Designing a minibinder against a DUF2726 domain-containing protein

A cysteine, one of an adjacent pair on a beta strand, is the most distinctive residue of the site considered here. The target was a DUF2726 domain-containing protein from Enterobacteriaceae, possibly just one domain of it, and the binder was a 69-residue minibinder. All structures were computed, and each outcome reflects how a prediction rated that variant's interface, with nothing measured.

Target sequence: MTDQQINYIGFAVLAALFWYVQIYRPRKKMRDPGELTLKPVMNRDDRDMYESIRKVFPAPYILKSNVCLDDLLYSPAMENKAHFHKALRQQKVAWLVLDANHLPQLAVDYSAPGDDMKLNYLSRAGVGCCIFTPGTAIEKMEESLQEAAEALREMLNGQTTDGELPVTA

Starting design: EELEVLFAFYMPLGGIYLIIARVEEGDKTYRITFVIDDDDDDDDSEVTVYFDDGEKVRMTKKEALSLVL

The predicted pose of the binder on its target:
Amino acid sequence: MTDQQINYIGFAVLAALFWYVQIYRPRKKMRDPGELTLKPVMNRDDRDMYESIRKVFPAPYILKSNVCLDDLLYSPAMENKAHFHKALRQQKVAWLVLDANHLPQLAVDYSAPGDDMKLNYLSRAGVGCCIFTPGTAIEKMEESLQEAAEALREMLNGQTTDGELPVTA
Amino acid sequence: EELEVLFAFYMPLGGIYLIIARVEEGDKTYRITFVIDDDDDDDDSEVTVYFDDGEKVRMTKKEALSLVL
């Protein structure tokens, strides 16, 4: 057996081992991951926020979580612009309150620097936004949600656009 | 005299924006309310900021927005 033949055989063995370890085994494990168990979808803070929003906006309001802007906004002018749809898909609101007709009424999200584009898009569509600082106590968030709900009801019942403030006693 | 924003509600009203925010200074929590004009490009234009004790404060649009941003 020549040294060249031994080298070819060694290369073939290493290539087969590399393929087995890097390609075959990972793909096989993905097909059979073993036991799958369930975990809670919402953590405690998410559940507390969910319950607070549901208390303020009970039935017939509908509450959804993690909604992409592409699922709730439409622009006839930008319909054929792929970069616009990509931008919408990359932006989410943590919570979205819908009315009984499934129309967006209120977005509830957490503050993050650089969210100006998201706020601009929601504002153009006429959707109000509640933005909370992370770590705010749930009691204070619930009070603030009540104030936003009152403001929303006043705007829906009347069209007060002349600088009048709906929350003054 | 440092204000921390707890909550900001931003509602568009067909050419204006209603902003309602709760801000915290130490142990005190304040509610502020103001309206800005969507068509106004002048950051130095004045707005009236309403506080929950009934006090009104005139400031520039830039100053008012800095309270909630």

The first trial made the binder replacements M11F and E24R, and it underperformed the starting design in silico. Met11 sat on the binder's first strand and Glu24 on its second. Neither design could be placed reliably on the target, so no contacts explain the drop.

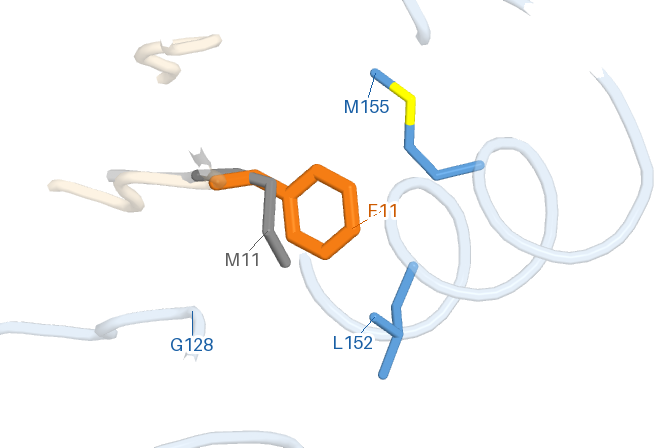
M11F near target Gly128, Leu152 and Met155, with the old side chain in gray, the new one in orange and target residues in blue. The close-ups each come from a single predicted structure, whose polar contacts are dashed; the text goes by what most predictions agree on, which may be fewer bonds.

The second trial combined M11G, R22D and E24A and also underperformed the start. Glycine and aspartate generally suit strands poorly, which may have mattered, but again there was no dependable complex to inspect.

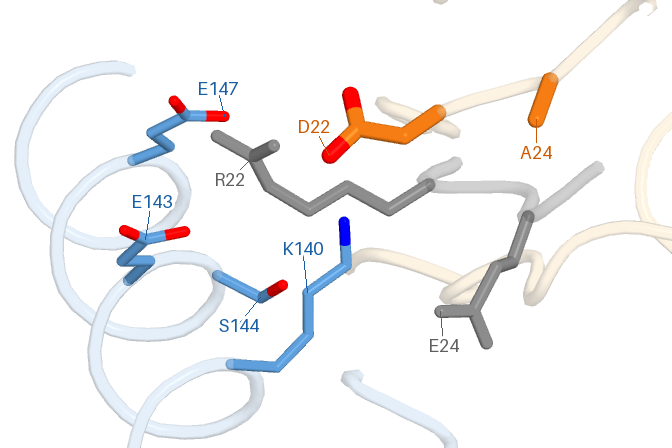
R22D and E24A with target Lys140, Glu143, Ser144 and Glu147.

With V5T, A8L and Y10L, all on the first strand, the third trial underperformed in silico. The binder's placement remained uncertain, leaving the cause unknown, and the starting design stayed.

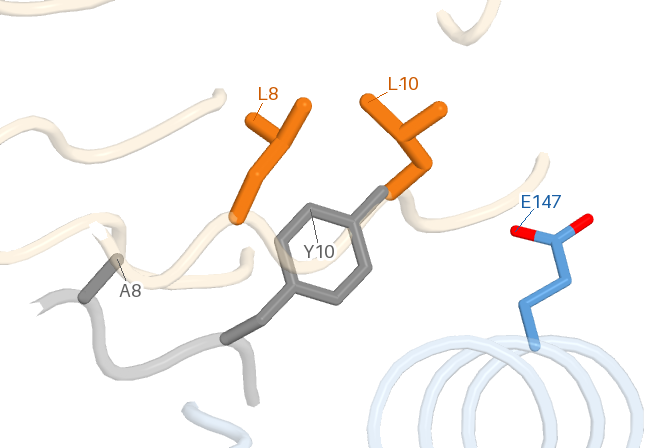
Y10L and A8L with target Glu147.

The fourth trial, L13R, outperformed the start in silico and became the best design so far. The binder now had a well-defined position, with Arg13 on its first strand resting against target Met155 and hydrogen bonding to that residue's backbone. Arginine offers a long aliphatic stem and a tip rich in hydrogen bond donors, a combination that plausibly suited this part of the target helix.

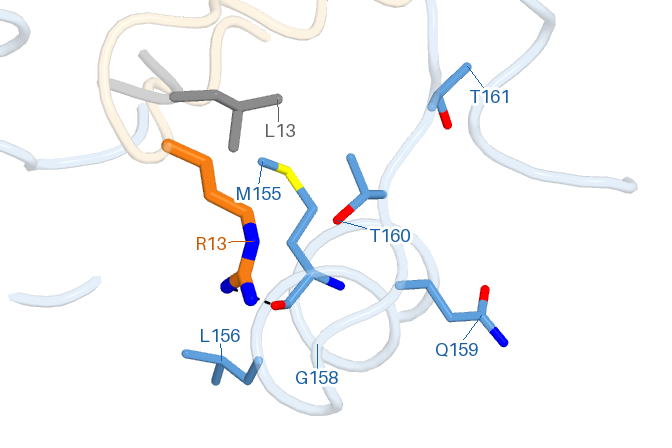
L13R with target Met155, Leu156, Gly158 and Gln159.

R13K, the fifth trial, underperformed that design by a wide margin. Where Arg13 had met target Met155, the lysine variant gave no trustworthy arrangement at all. Positive charge alone was evidently insufficient, and arginine's reach or its flat guanidinium group probably mattered.

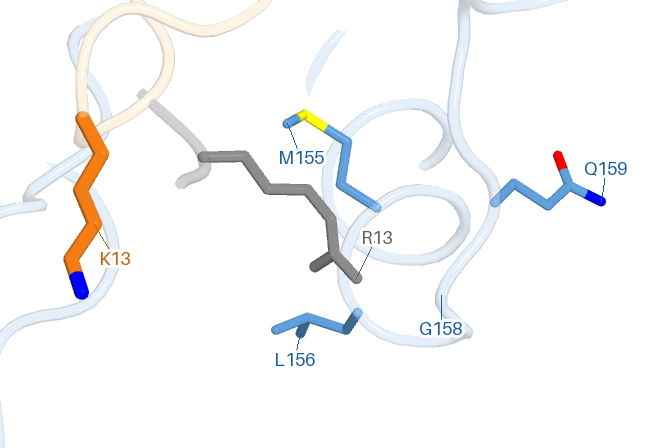
R13K with target Met155, Leu156, Gly158 and Gln159.

In the sixth trial, L6P heavily underperformed in silico. Binder Leu6 had shared a backbone hydrogen bond with target Thr133, and with proline the complex was no longer predicted with confidence. Proline lacks an amide hydrogen and restricts the backbone, so it likely disrupted the pairing between the chains.

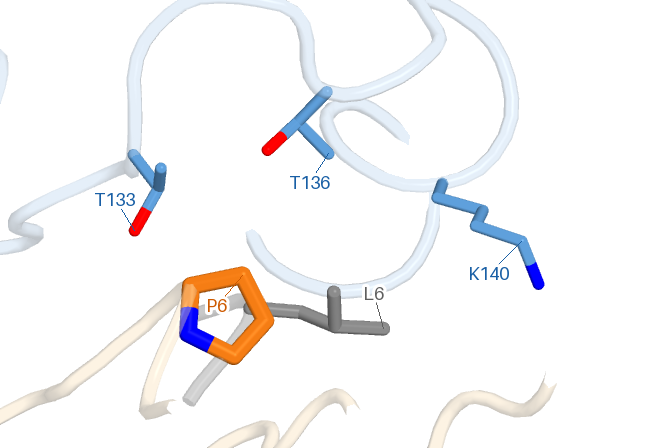
L6P with target Thr133, Thr136 and Lys140.

The seventh trial paired V5P with L6Y and far outperformed the best design so far, so both joined Arg13. Both positions kept their backbone hydrogen bonds to target Thr133, and Tyr6 also lay against target Thr136 and Lys140. Elsewhere, binder Pro12, Arg22 and Leu69 gained contact with target Val127, Glu143 and Ser111, respectively. Binder Tyr10 lost its packing against target Cys129, and binder Arg22 its hydrogen bond to target Ser144.

An aromatic ring can cover a lysine's aliphatic stem, and proline may have stiffened the start of the strand without disturbing the pairing at position 6. Neither replacement was tried alone, so the credit cannot be divided.

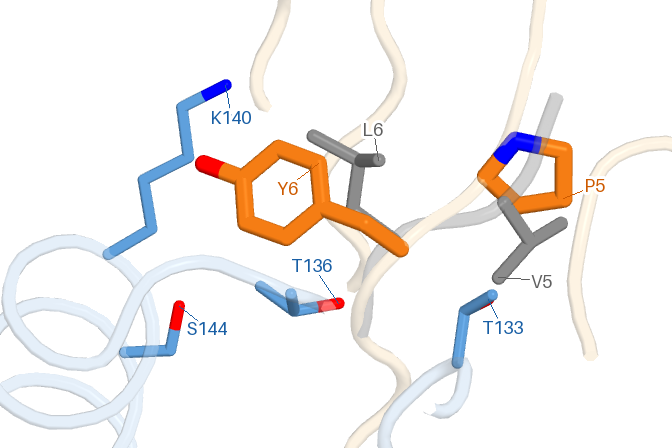
L6Y and V5P with target Thr133, Thr136, Lys140 and Ser144.

M11F and I16K, in the eighth trial, roughly matched the best design so far and were not kept. Binder Phe11 touched target Leu152 and Met155 as methionine had, suggesting that either hydrophobic side chain could serve. Position 16, on the second strand, made no lasting contact as either residue.

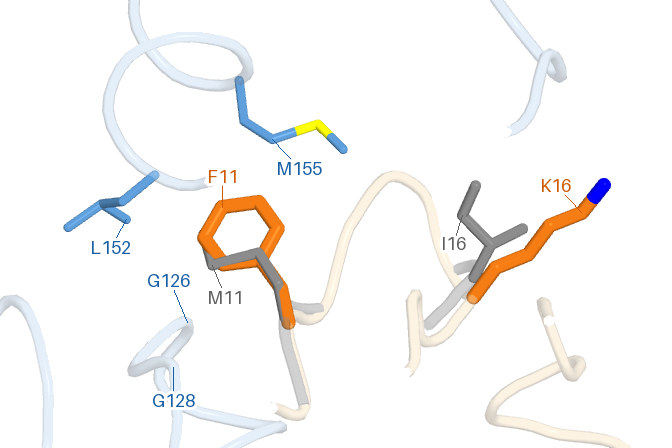
M11F and I16K with target Gly126, Gly128, Leu152 and Met155.

The ninth trial brought together M11F, Y17W and T48P, and it underperformed sharply in silico. Binder Met11 had touched target Leu152 and Met155, and binder Tyr17 had hydrogen bonded to target Ser123, but the variant could not be placed reliably. Although binder Thr48 had no steady contact, a proline within the fourth strand could have damaged the fold. The trial did not isolate that effect.

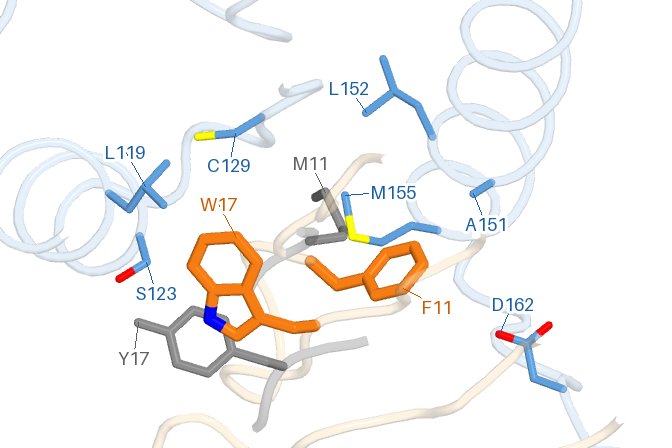
M11F and Y17W with target Leu119, Ser123, Leu152 and Met155.

Next came F7Q, R22A and D52F, and this tenth trial greatly underperformed. Binder Phe7 had nestled against target Cys130, Phe132 and Ser144, while binder Arg22 had formed salt bridges with target Glu143 and Glu147. Asp52, in a binder loop, had no regular partner. Removing both aromatic packing and charge pairing could explain why no convincing complex remained, though no single replacement can be blamed.

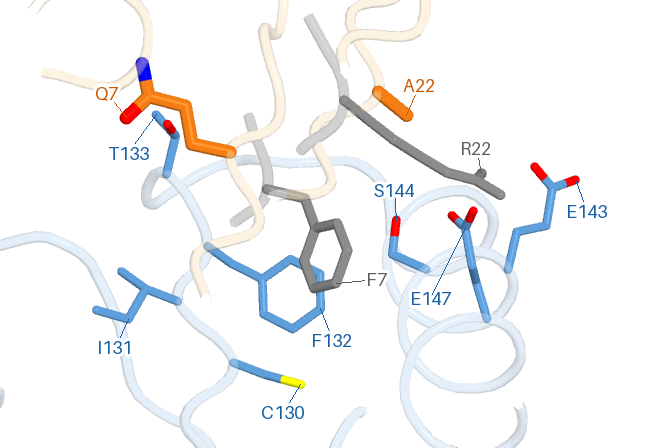
F7Q and R22A with target Cys130, Phe132, Glu143, Ser144 and Glu147.

The eleventh trial, R13S with L18V, also underperformed by a large margin. Binder Arg13 had leaned on target Met155 and binder Leu18 on target Pro166, whereas the variant's position was uncertain. Both side chains became shorter and may no longer have reached their partners.

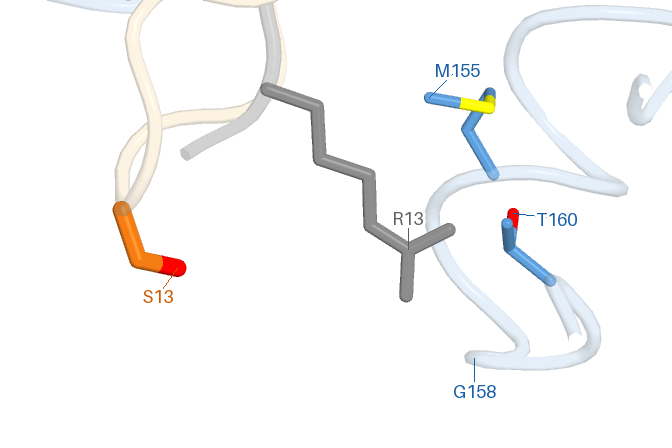
R13S with target Met155, Gly158 and Thr160.

For the twelfth trial, E2N came out about level in silico and was not carried forward. Neither glutamate nor asparagine at this binder loop position engaged the target consistently.

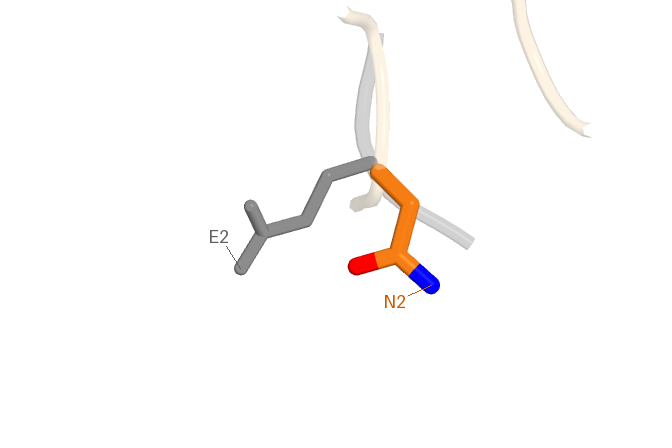
E2N, with no target residue near enough to be drawn.

Y6D, P12R and R13L made up the thirteenth trial, which strongly underperformed the best design so far. Binder Asp6 kept the backbone bond to target Thr133 but lost the ring's contacts with target Thr136 and Lys140. Binder Pro12 had touched target Ser123, Gly126 and Val127, and arginine retained only the first. Binder Leu13 still met target Met155 and added target Gln159, while the binder as a whole shifted. The lost packing is a plausible cause, but it cannot be separated from the removal of Arg13.

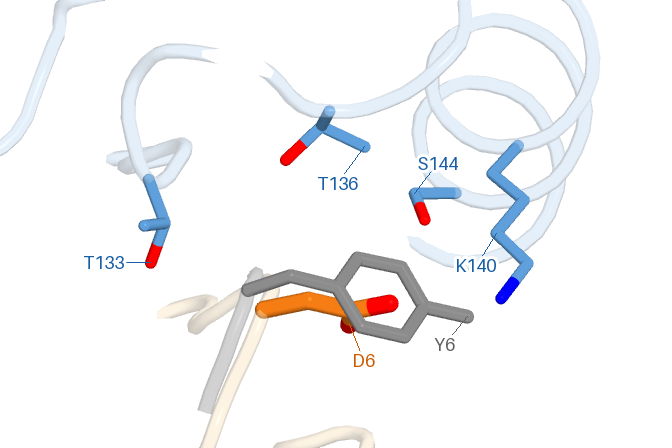
Y6D with target Thr133, Thr136, Lys140 and Ser144.

The fourteenth trial introduced P12F, I16K and Y17W and outperformed the best design so far in silico, so all three were kept. Binder Phe12 stayed against target Ser123 and traded target Gly126 and Val127 for Arg124. Binder Trp17 packed against the same serine without tyrosine's hydrogen bond, and binder Lys16 only grazed target Leu165. Binder Asp38 gained a salt bridge with target Arg124, and binder Phe9 and Tyr50 picked up target Leu152 and Val167, respectively.

Broader aromatic cover of the helix carrying target Ser123 and Arg124 may explain the gain, though no replacement was isolated. Since Trp17 was tolerated here and Phe11 in the eighth trial, T48P became the likeliest cause of the ninth trial's drop.

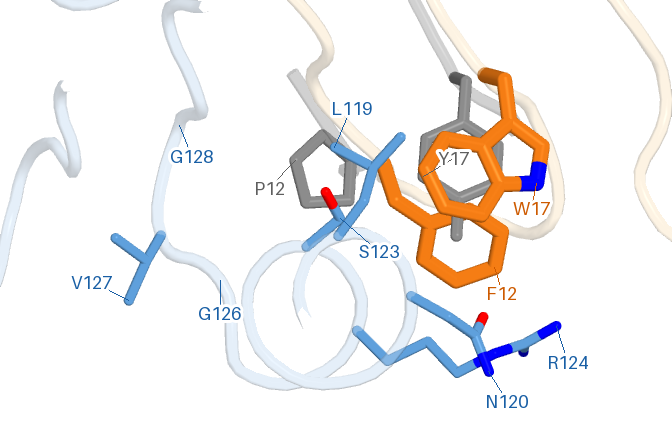
P12F and Y17W with target Leu119, Asn120, Ser123, Arg124 and Val127.

In the fifteenth trial, M11F, I36L and T60S performed on a par with this new design and were left out. Binder Met11 had touched target Ala151 and Met155, and phenylalanine touched target Leu152 and Met155 instead, apparently an even exchange. Positions 36 and 60, on the binder's third and fifth strands, had no stable contact before or after.

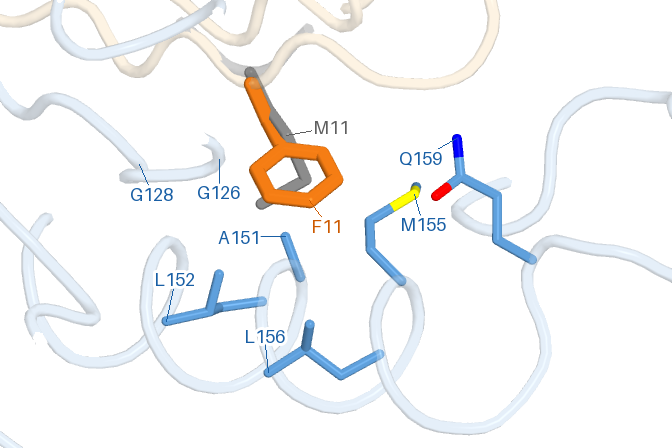
M11F with target Ala151, Leu152, Met155, Leu156 and Gln159.

The sixteenth trial used just M11F and I36L, roughly matched the best design so far in silico, and was not kept. Binder Phe11 made the same exchange, and position 36 still had no steady partner. Comparison with the previous trial suggests that T60S had made little difference.

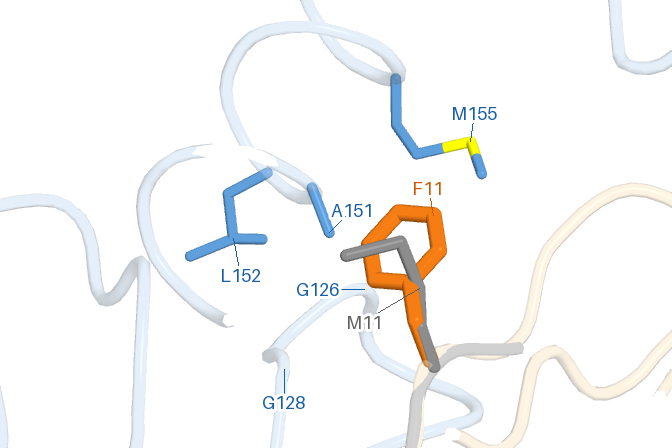
M11F with target Gly126, Gly128, Ala151, Leu152 and Met155.

The overall best design came from the fourteenth trial. It carried V5P, L6Y, P12F, L13R, I16K and Y17W, had a confidently predicted interface, and far outperformed the start in silico.

Final design: EELEPYFAFYMFRGGKWLIIARVEEGDKTYRITFVIDDDDDDDDSEVTVYFDDGEKVRMTKKEALSLVL

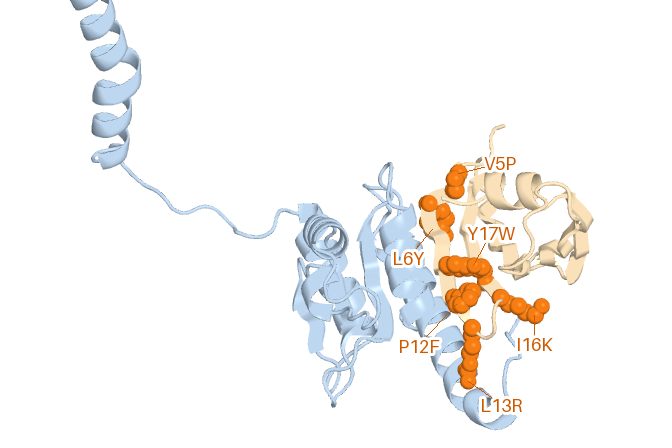
The whole final complex, with the target in pale blue, the binder in pale orange and side chains that differ from the start as orange spheres.

The predictions favored a binder whose first strand paired with the target's backbone, with binder positions 6, 8 and 10 hydrogen bonding to target Thr133, Ile131 and Cys129. Aromatic side chains lined that strand. Binder Tyr6 covered target Thr136 and Lys140, binder Phe7 met target Cys130 and Phe132, and binder Tyr10 met target Leu119 and Ile131. Binder Phe9, which was never varied, sat among target Leu106, Cys130, Ala148 and Leu152. Position 11 accepted methionine or phenylalanine, while arginine was the favored residue at position 13, beside target Met155.

Around this strand, the predictions favored aromatic residues at binder positions 12 and 17, near target Ser123, in a design with complementary charges. Binder Arg22 and Arg31 faced the acidic patch of target Glu143 and Glu147, and binder Glu24 and Asp38 paired with target Lys140 and Arg124, although none of these pairs was tested alone. For predicted binding, the clearest things to avoid were proline at binder position 6 and lysine at 13. Less certainly, because they came in combinations, the results argued against small or non-aromatic polar residues at 6 and 7, shorter side chains at 13, 18 and 22, and proline within the fourth strand.